Target, a translation elongation factor EFTu/EF1A C-terminal domain-containing protein from Bacillota: MLLLEAEIYLHKPSDSASALKNDLETRHIIRPSINFGNDQLFSGDIWALHQEKMFYRGVNYTVLIKMPTIESEAFESIGRFVRPGNSFRIQTGLRVIGTGTIKDYIYEE

Starting antibody Fv: VH: QITLKESGPTLVKPTQTLTLTCTVSGFSVKFNDVHWIRQPPGKALEWLGVIEWDGKTEYNAAFMSRLTITKDNSKNQVVLTMNNMDPVDTATYYCARANDLSMALEYWGQGTLVTVSS VL: DIQMTQSPSSLSASVGDRVTITCKASQDIHHNLAWYQQKPGKAPKLLIYDTDSRKTGVPDRFSGSGYGTDFTFTISSLQPEDIATYFCQQYWGLSLTFGQGTKLEIK

Co-folded model of the target and the binder:
């Protein structure tokens, strides 16, 4: 399982035509796809790190992303993309709804 | 309360053009996508297409040559037009709204029967 | 297009039985799968989204599981009101596609 600490940004409609239509409530499961690059996509559960009740579009947040479907072989294939300072895209299906920057990570077997 | 309602029911003859109107309330089509889905009697659901909030469309490849989806933001209406109707197009037609993040179809109209026969 | 193959196409079970329906995607759709219930003459009703998330108001006897290409929908203890057709639907691609449905009957 891969655990990311990341800064995320959900696009506003003025940033992107593919932006979410609503802000996200943190009391619901937030499970987009994380694209580290080359269209290698993995499910990630986004959790508030600082007790935020909402993730507003257009606002930066530091979050925890839990990625339980990334096992050792998948992590070896993406390891060069999973480094502090590297960017990733946040998607629902093929729709890009935001971006993030890795601050830290832990891979647990 | 979010509702969607399809016009009809409709009887058309083979080769004629079908026009269906979805009238929505509780949300604005100016800011939300609307999907069209159909279901032939006793058969699987078939996604027809979507008109996105900004007016872009995506169509199922099997129907795209004869399918057009348009909207009128001021009337809060979405219009399905399907050319060259055939008896195999007999189905219940639904408009629906997806959840913003999951894209699961959360809200459905009651459906309208379209019958294509001589 | 991403094909969704659902099994079985029909199923008879007794009240109180555990019912399992499967859905297979033709390519990896990650978690992007929903399950619907449809009763005769009615529009589909969303039960489960994102593989395993129950919509508010859906009884806890309904559950989902899976990831990638293989997904399972379960009714833990069948009730008489659960007679319906059940569909899976993927929303990974630009086009939405549905399974062919499973007709569930009480024997």
């Amino acid at each position: 399982m891969l655990l990311l600490e990341a800064e995320i940004y959900l696009h506003k409609p003025s940033d992107s035509a593919s932006a979410l239509k609503n802000d996200l409530e943190t009391r619901h499961i937030i499970r987009p796809s994380i694209n580290f690059g080359n269209d290698q996509l993995f499910s990630g559960d986004i959790w508030a790190l600082h007790q935020e009740k909402m993730f507003y579009r257009g606002v930066n947040y530091t979050v925890l992303i839990k990625m339980p479907t990334i096992e050792s072989e998948a992590f070896e294939s993406i390891g060069r993309f999973v480094r502090p300072g590297n960017s990733f895209r946040i998607q629902t299906g093929l729709r890009v709804i935001g971006t993030g920057t890795i601050k830290d990570y832990i891979y647990e077997e | 309360q979010i509702t969607l309602k399809e016009s009809g029911p409709t009887l058309v003859k083979p080769t004629q053009t079908l026009t269906l109107t979805c009238t929505v309330s509780g949300f604005s089509v100016k800011f939300n996508d609307v999907h069209w889905i159909r279901q032939p009697p006793g058969k699987a659901l078939e996604w027809l297409g979507v008109i996105e909030w900004d007016g872009k469309t995506e169509y199922n490849a099997a129907f795209m040559s004869r399918l057009t989806i348009t909207k009128d933001n001021s009337k809060n209406q979405v219009v399905l037009t399907m050319n060259n109707m055939d008896p195999v197009d007999t189905a219940t037609y639904y408009c629906a709204r997806a959840n913003d993040l999951s894209m699961a179809l959360e809200y459905w109209g009651q459906g309208t029967l379209v019958t294509v026969s001589s | 297009d991403i094909q969704m193959t659902q099994s079985p196409s029909s199923l008879s079970a007794s009240v109180g039985d555990r019912v399992t329906i499967t859905c297979k995607a033709s390519q990896d759709i990650h978690h992007n799968l929903a399950w619907y219930q449809q009763k005769p003459g009615k529009a589909p009703k969303l039960l489960i989204y994102d593989t395993d998330s129950r919509k508010t108001g859906v009884p806890d006897r309904f559950s989902g599981s899976g990831y990638g290409t293989d997904f399972t929908f379960t009714i833990s203890s069948l009730q008489p009101e659960d007679i319906a057709t059940y569909f899976c639907q993927q929303y990974w691609g630009l086009s939405l596609t549905f399974g062919q449905g499973t007709k569930l009957e009480i024997k």

The site comprised target strand residues S33, T92, R95 and I97, with loop residues A17, L20 to N22, I29 to P32, L41 to S43, T69, G93 and L94. Binder residues are marked HC or LC for the heavy or light chain, each numbered sequentially. All structures and effects on binding were computed, and none was measured. Each variant was compared with the best design so far, the reference, which at first was the starting Fv.

Variant 1 was HC D100->W + LC W92->L. HC D100, in CDR-H3, lay against target L20 and K21, hydrogen-bonded to the K21 and N22 backbone, and held R95 by a salt bridge and a backbone hydrogen bond. LC W92, in CDR-L3, covered target L41, G93 and L94. In simulations of the complex, the variant bound far less favorably than the reference. No reliable binding geometry emerged. Losing either the polar network or the broad aromatic contact could have been responsible.

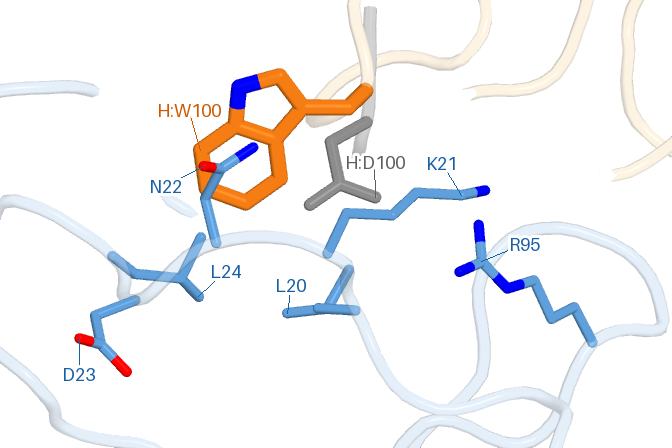
HC D100->W overlaid on the reference pose near target L20, K21, N22 and R95, with the old side chain gray, the new one orange and target residues blue. Each close-up shows one of several predicted models, with close polar atoms joined by dashes; only those that persist from model to model count as bonds in the text.

Variant 2 was HC D54->N, in CDR-H2, where the aspartate only grazed target A17. Its predicted association with the target was favored over the reference, and it became the new reference. The asparagine made the same marginal contact, so the contacts did not explain why removing the charge helped.

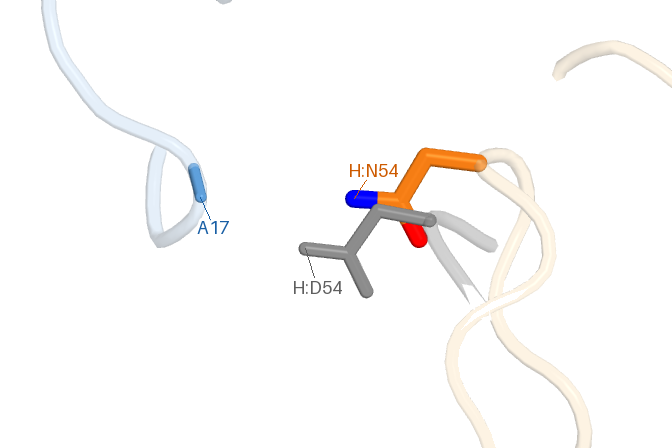
HC D54->N beside target A17.

Variant 3 was LC H31->W, in CDR-L1. The histidine nestled against target R31, P32 and S43, hydrogen-bonding to S43 and the R31 backbone. The mutation pushed predicted binding sharply downward. The Fv could not be placed with confidence; the indole was probably too large for this spot and unable to reproduce both bonds.

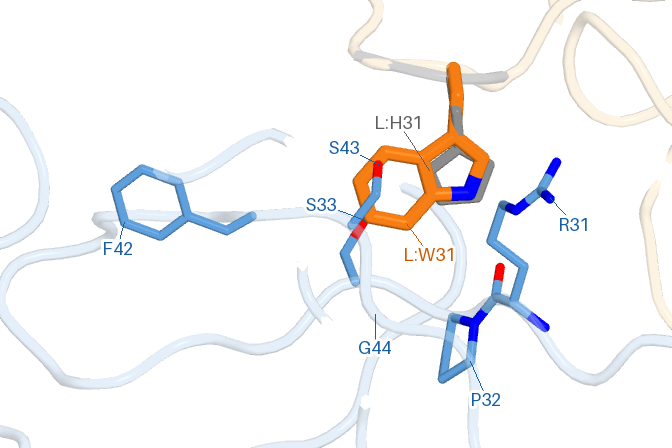
LC H31->W overlaid on the reference pose near target R31, P32, S33 and S43.

Variant 4 was LC W92->R, replacing the ring that rested on target L41, G93 and L94. This greatly weakened predicted affinity, and the model gave no dependable new contacts. Two leucines and a glycine offer a largely nonpolar surface, which presumably suited a flat aromatic ring better than a flexible, charged side chain.

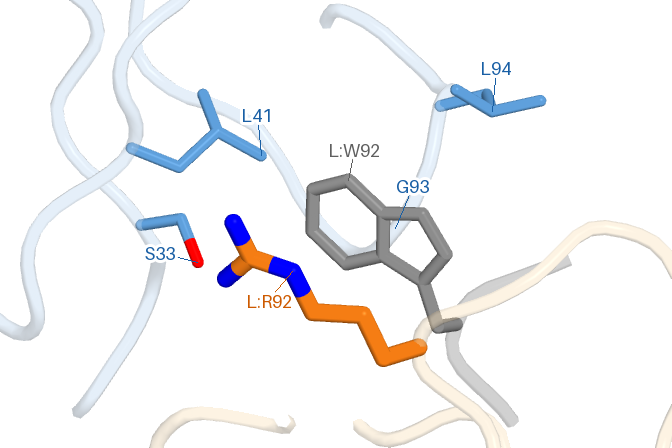
LC W92->R with target S33, L41, G93 and L94.

Variant 5 was LC H31->L, exchanging the histidine bonded to target R31 and S43 for a nonpolar residue. What followed for modelled binding was severe impairment, with no well-defined complex. Leucine is near histidine in size but its side chain cannot hydrogen-bond, suggesting that excess bulk was not the only way to fail here.

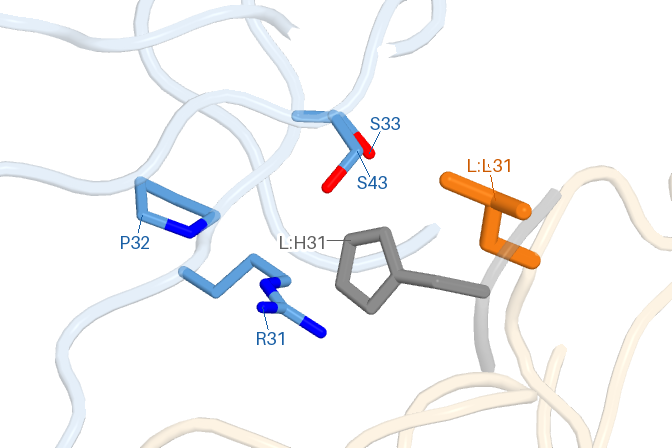
LC H31->L with target R31, P32, S33 and S43.

Variant 6 was HC W53->L, in CDR-H2, where the tryptophan leaned on target K21. With this mutation, the computed complex seemed far more loosely bound, and its arrangement was uncertain. An indole can offer a lysine a wide, electron-rich face, which leucine likely could not replace.

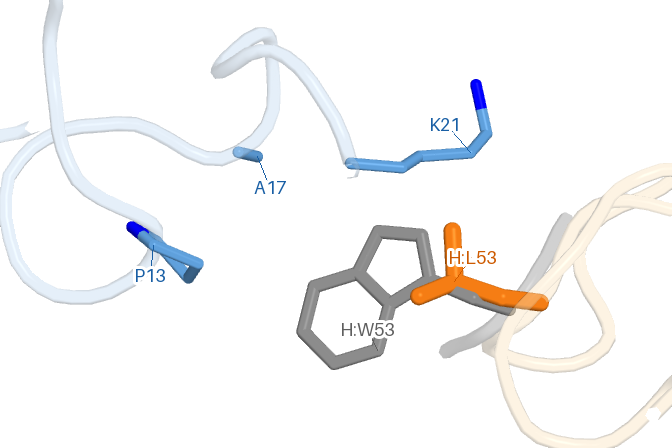
HC W53->L with target P13, A17 and K21.

Variant 7 was LC H31->N, putting a small amide where histidine met target R31, P32 and S43. In simulations, it bound much less favorably than the reference and had no trustworthy pose. Since tryptophan, leucine and asparagine all fared badly, the position appeared to need histidine's particular combination of a compact ring and well-placed hydrogen-bonding atoms.

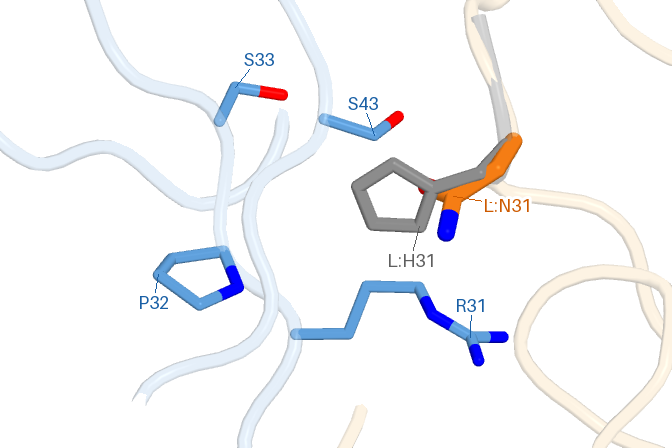
LC H31->N overlaid on the reference pose near target R31, P32, S33 and S43.

Variant 8 was HC W53->Y + LC T51->A. The tryptophan contacted target K21, while LC T51, in CDR-L2, had no consistent target partner. Predicted association was strongly disfavored relative to the reference, and the interface was left unresolved. A need for the full indole would fit both this result and variant 6, although an effect of the alanine on loop shape could not be excluded.

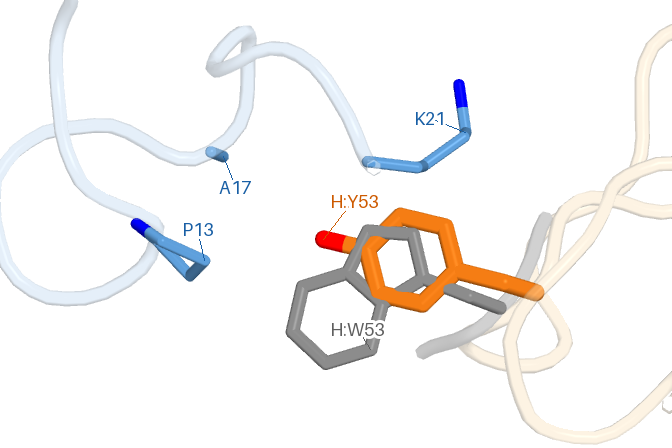
HC W53->Y with target P13, A17 and K21.

Variant 9 was HC R97->Q + LC H30->Y. HC R97, in CDR-H3, brushed target N22; LC H30, in CDR-L1, sat against target L41 and hydrogen-bonded to its backbone. Together the mutations drove computed binding steeply downward. No new contacts could be assigned reliably. Tyrosine may have broken the backbone bond, or the arginine may have supported its own loop, but the two effects were not separated.

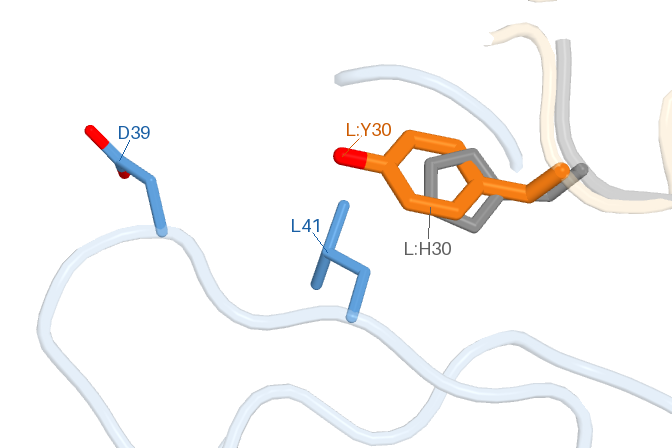
LC H30->Y with target D39 and L41.

Variant 10 was HC D33->N + HC N54->P. HC D33, in CDR-H1, formed a salt bridge with target K21, and HC N54 scarcely reached target A17. The pair greatly reduced expected affinity and yielded no convincing pose. Loss of the charge facing K21 was a plausible cause, as was proline's constraint on the CDR-H2 backbone.

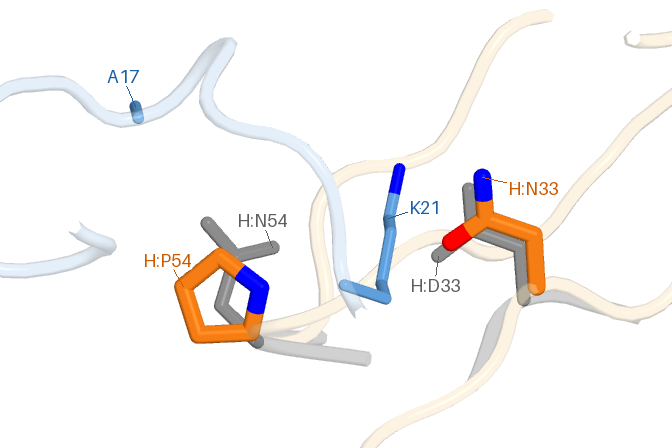
HC D33->N + HC N54->P overlaid on the reference pose near target A17 and K21.

Variant 11 was HC L101->Q, in CDR-H3. The leucine lay against target L20 and I30 while its backbone hydrogen-bonded to target T92. The predicted consequence was a large impairment of binding, with the docking left in doubt. Glutamine probably matched the two aliphatic partners poorly, since burying an amide without hydrogen bonds is costly.

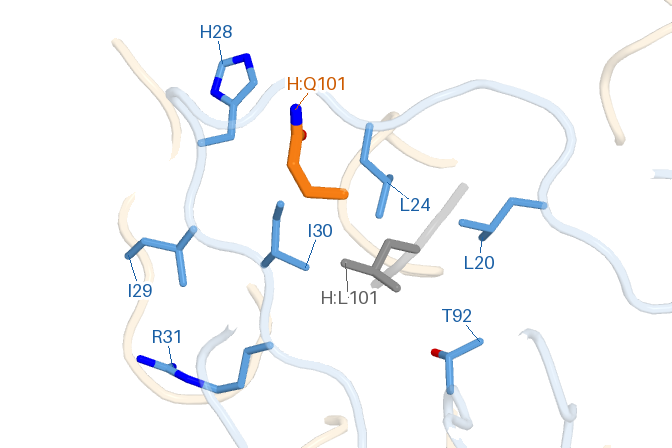
HC L101->Q overlaid on the reference pose near target L20, I30 and T92.

Variant 12 was LC N32->S, in CDR-L1, where asparagine made only light contact with target S33 and G93. The modelled complex seemed much more loosely bound and lacked a reliable geometry. Such faint contacts did not account for so large a loss; the asparagine may have helped position its neighbors.

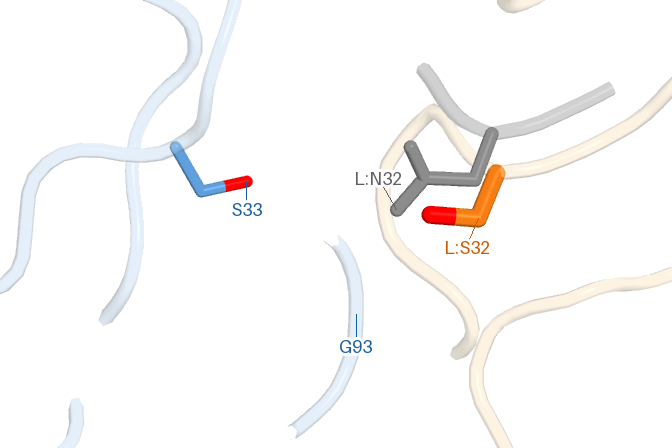
LC N32->S with target S33 and G93.

Variant 13 was LC S53->L, in CDR-L2, where serine just reached target I29 and R31. In simulations, this variant bound far more favorably than the reference and replaced it, carrying HC D54->N along. The leucine packed against both target residues. Its longer, nonpolar side chain likely filled space beside the isoleucine and the aliphatic stem of the arginine.

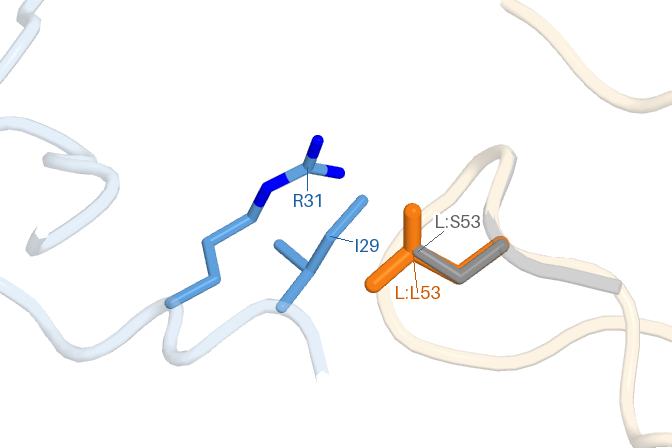
LC S53->L with target I29 and R31.

Variant 14 was LC K55->R, at a CDR-L2 position with no persistent target contact. Predicted association was about on par with the reference, so the lysine stayed. Arginine did not engage the target either, consistent with a charge-preserving swap outside the interface.

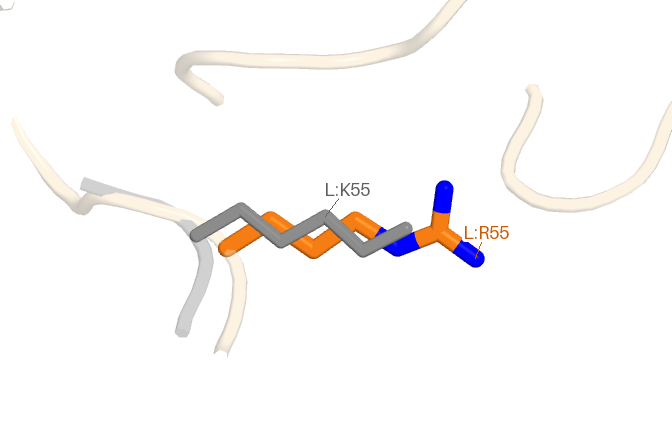
LC K55->R, with no target residue near enough to be drawn.

Variant 15 was HC N32->D + LC H30->N. HC N32, in CDR-H1, skimmed target K21, and LC H30 contacted target L41 and bonded to its backbone. The pair pushed predicted binding upward, and this variant became the reference. HC D32 now packed against K21, while LC N30 kept both L41 interactions and added hydrogen bonds to target S33 and S43. Elsewhere, HC D100 gained a hydrogen bond to target N22, and framework LC Y67 gained one to the target S43 backbone. Extra negative charge near the lysine and a better-fitting amide could both have contributed, but neither mutation was tested alone.

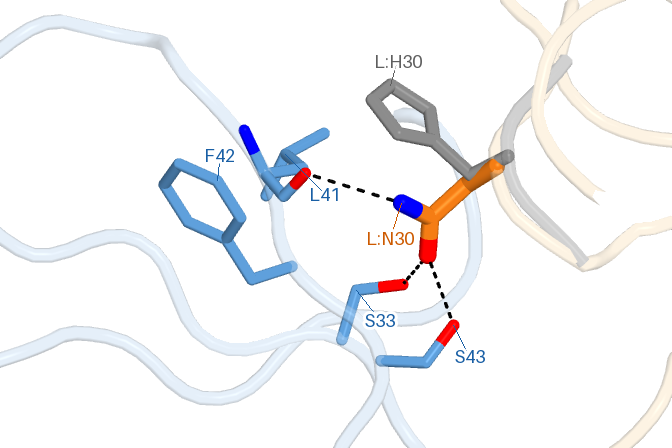
LC H30->N with target S33, L41, F42 and S43.

The best design overall carried HC N32->D + HC D54->N + LC H30->N + LC S53->L. It was predicted to bind far better than the start, and its interface was modelled with confidence.

Its sequence: VH: QITLKESGPTLVKPTQTLTLTCTVSGFSVKFDDVHWIRQPPGKALEWLGVIEWNGKTEYNAAFMSRLTITKDNSKNQVVLTMNNMDPVDTATYYCARANDLSMALEYWGQGTLVTVSS VL: DIQMTQSPSSLSASVGDRVTITCKASQDINHNLAWYQQKPGKAPKLLIYDTDLRKTGVPDRFSGSGYGTDFTFTISSLQPEDIATYFCQQYWGLSLTFGQGTKLEIK

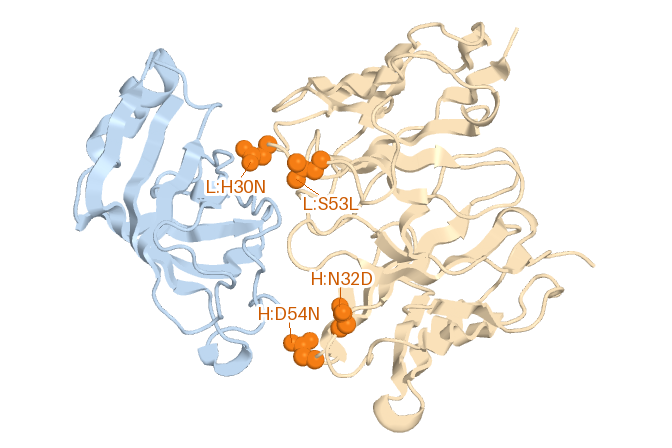
The whole final complex, with the target pale blue, the binder pale orange and the side chains that differ from the start as orange spheres.

Overall, the predictions favored a binder that met target K21 and R95 with acidic side chains, with HC D33 and HC D100 forming salt bridges and HC D32 alongside, and that laid the indole of HC W53 against K21. They favored nonpolar cover from HC L101 on target L20 and I30, LC L53 on target I29 and R31, and LC W92 on target L41, G93 and L94. Around target S33 and S43 they preferred compact hydrogen-bonding residues, with histidine at LC 31 and asparagine on either side in the best design. LC D50 and LC D52 also held target R31, although neither was varied, and asparagine was preferred to aspartate at HC 54.

The predictions argued against replacing LC H31, shrinking HC W53, putting polar or charged side chains at HC 101 or LC 92, and treating a lightly contacting residue such as LC N32 as expendable. The largest predicted gain came from keeping the central contacts and extending a small residue at their edge, LC 53, onto nearby nonpolar surface.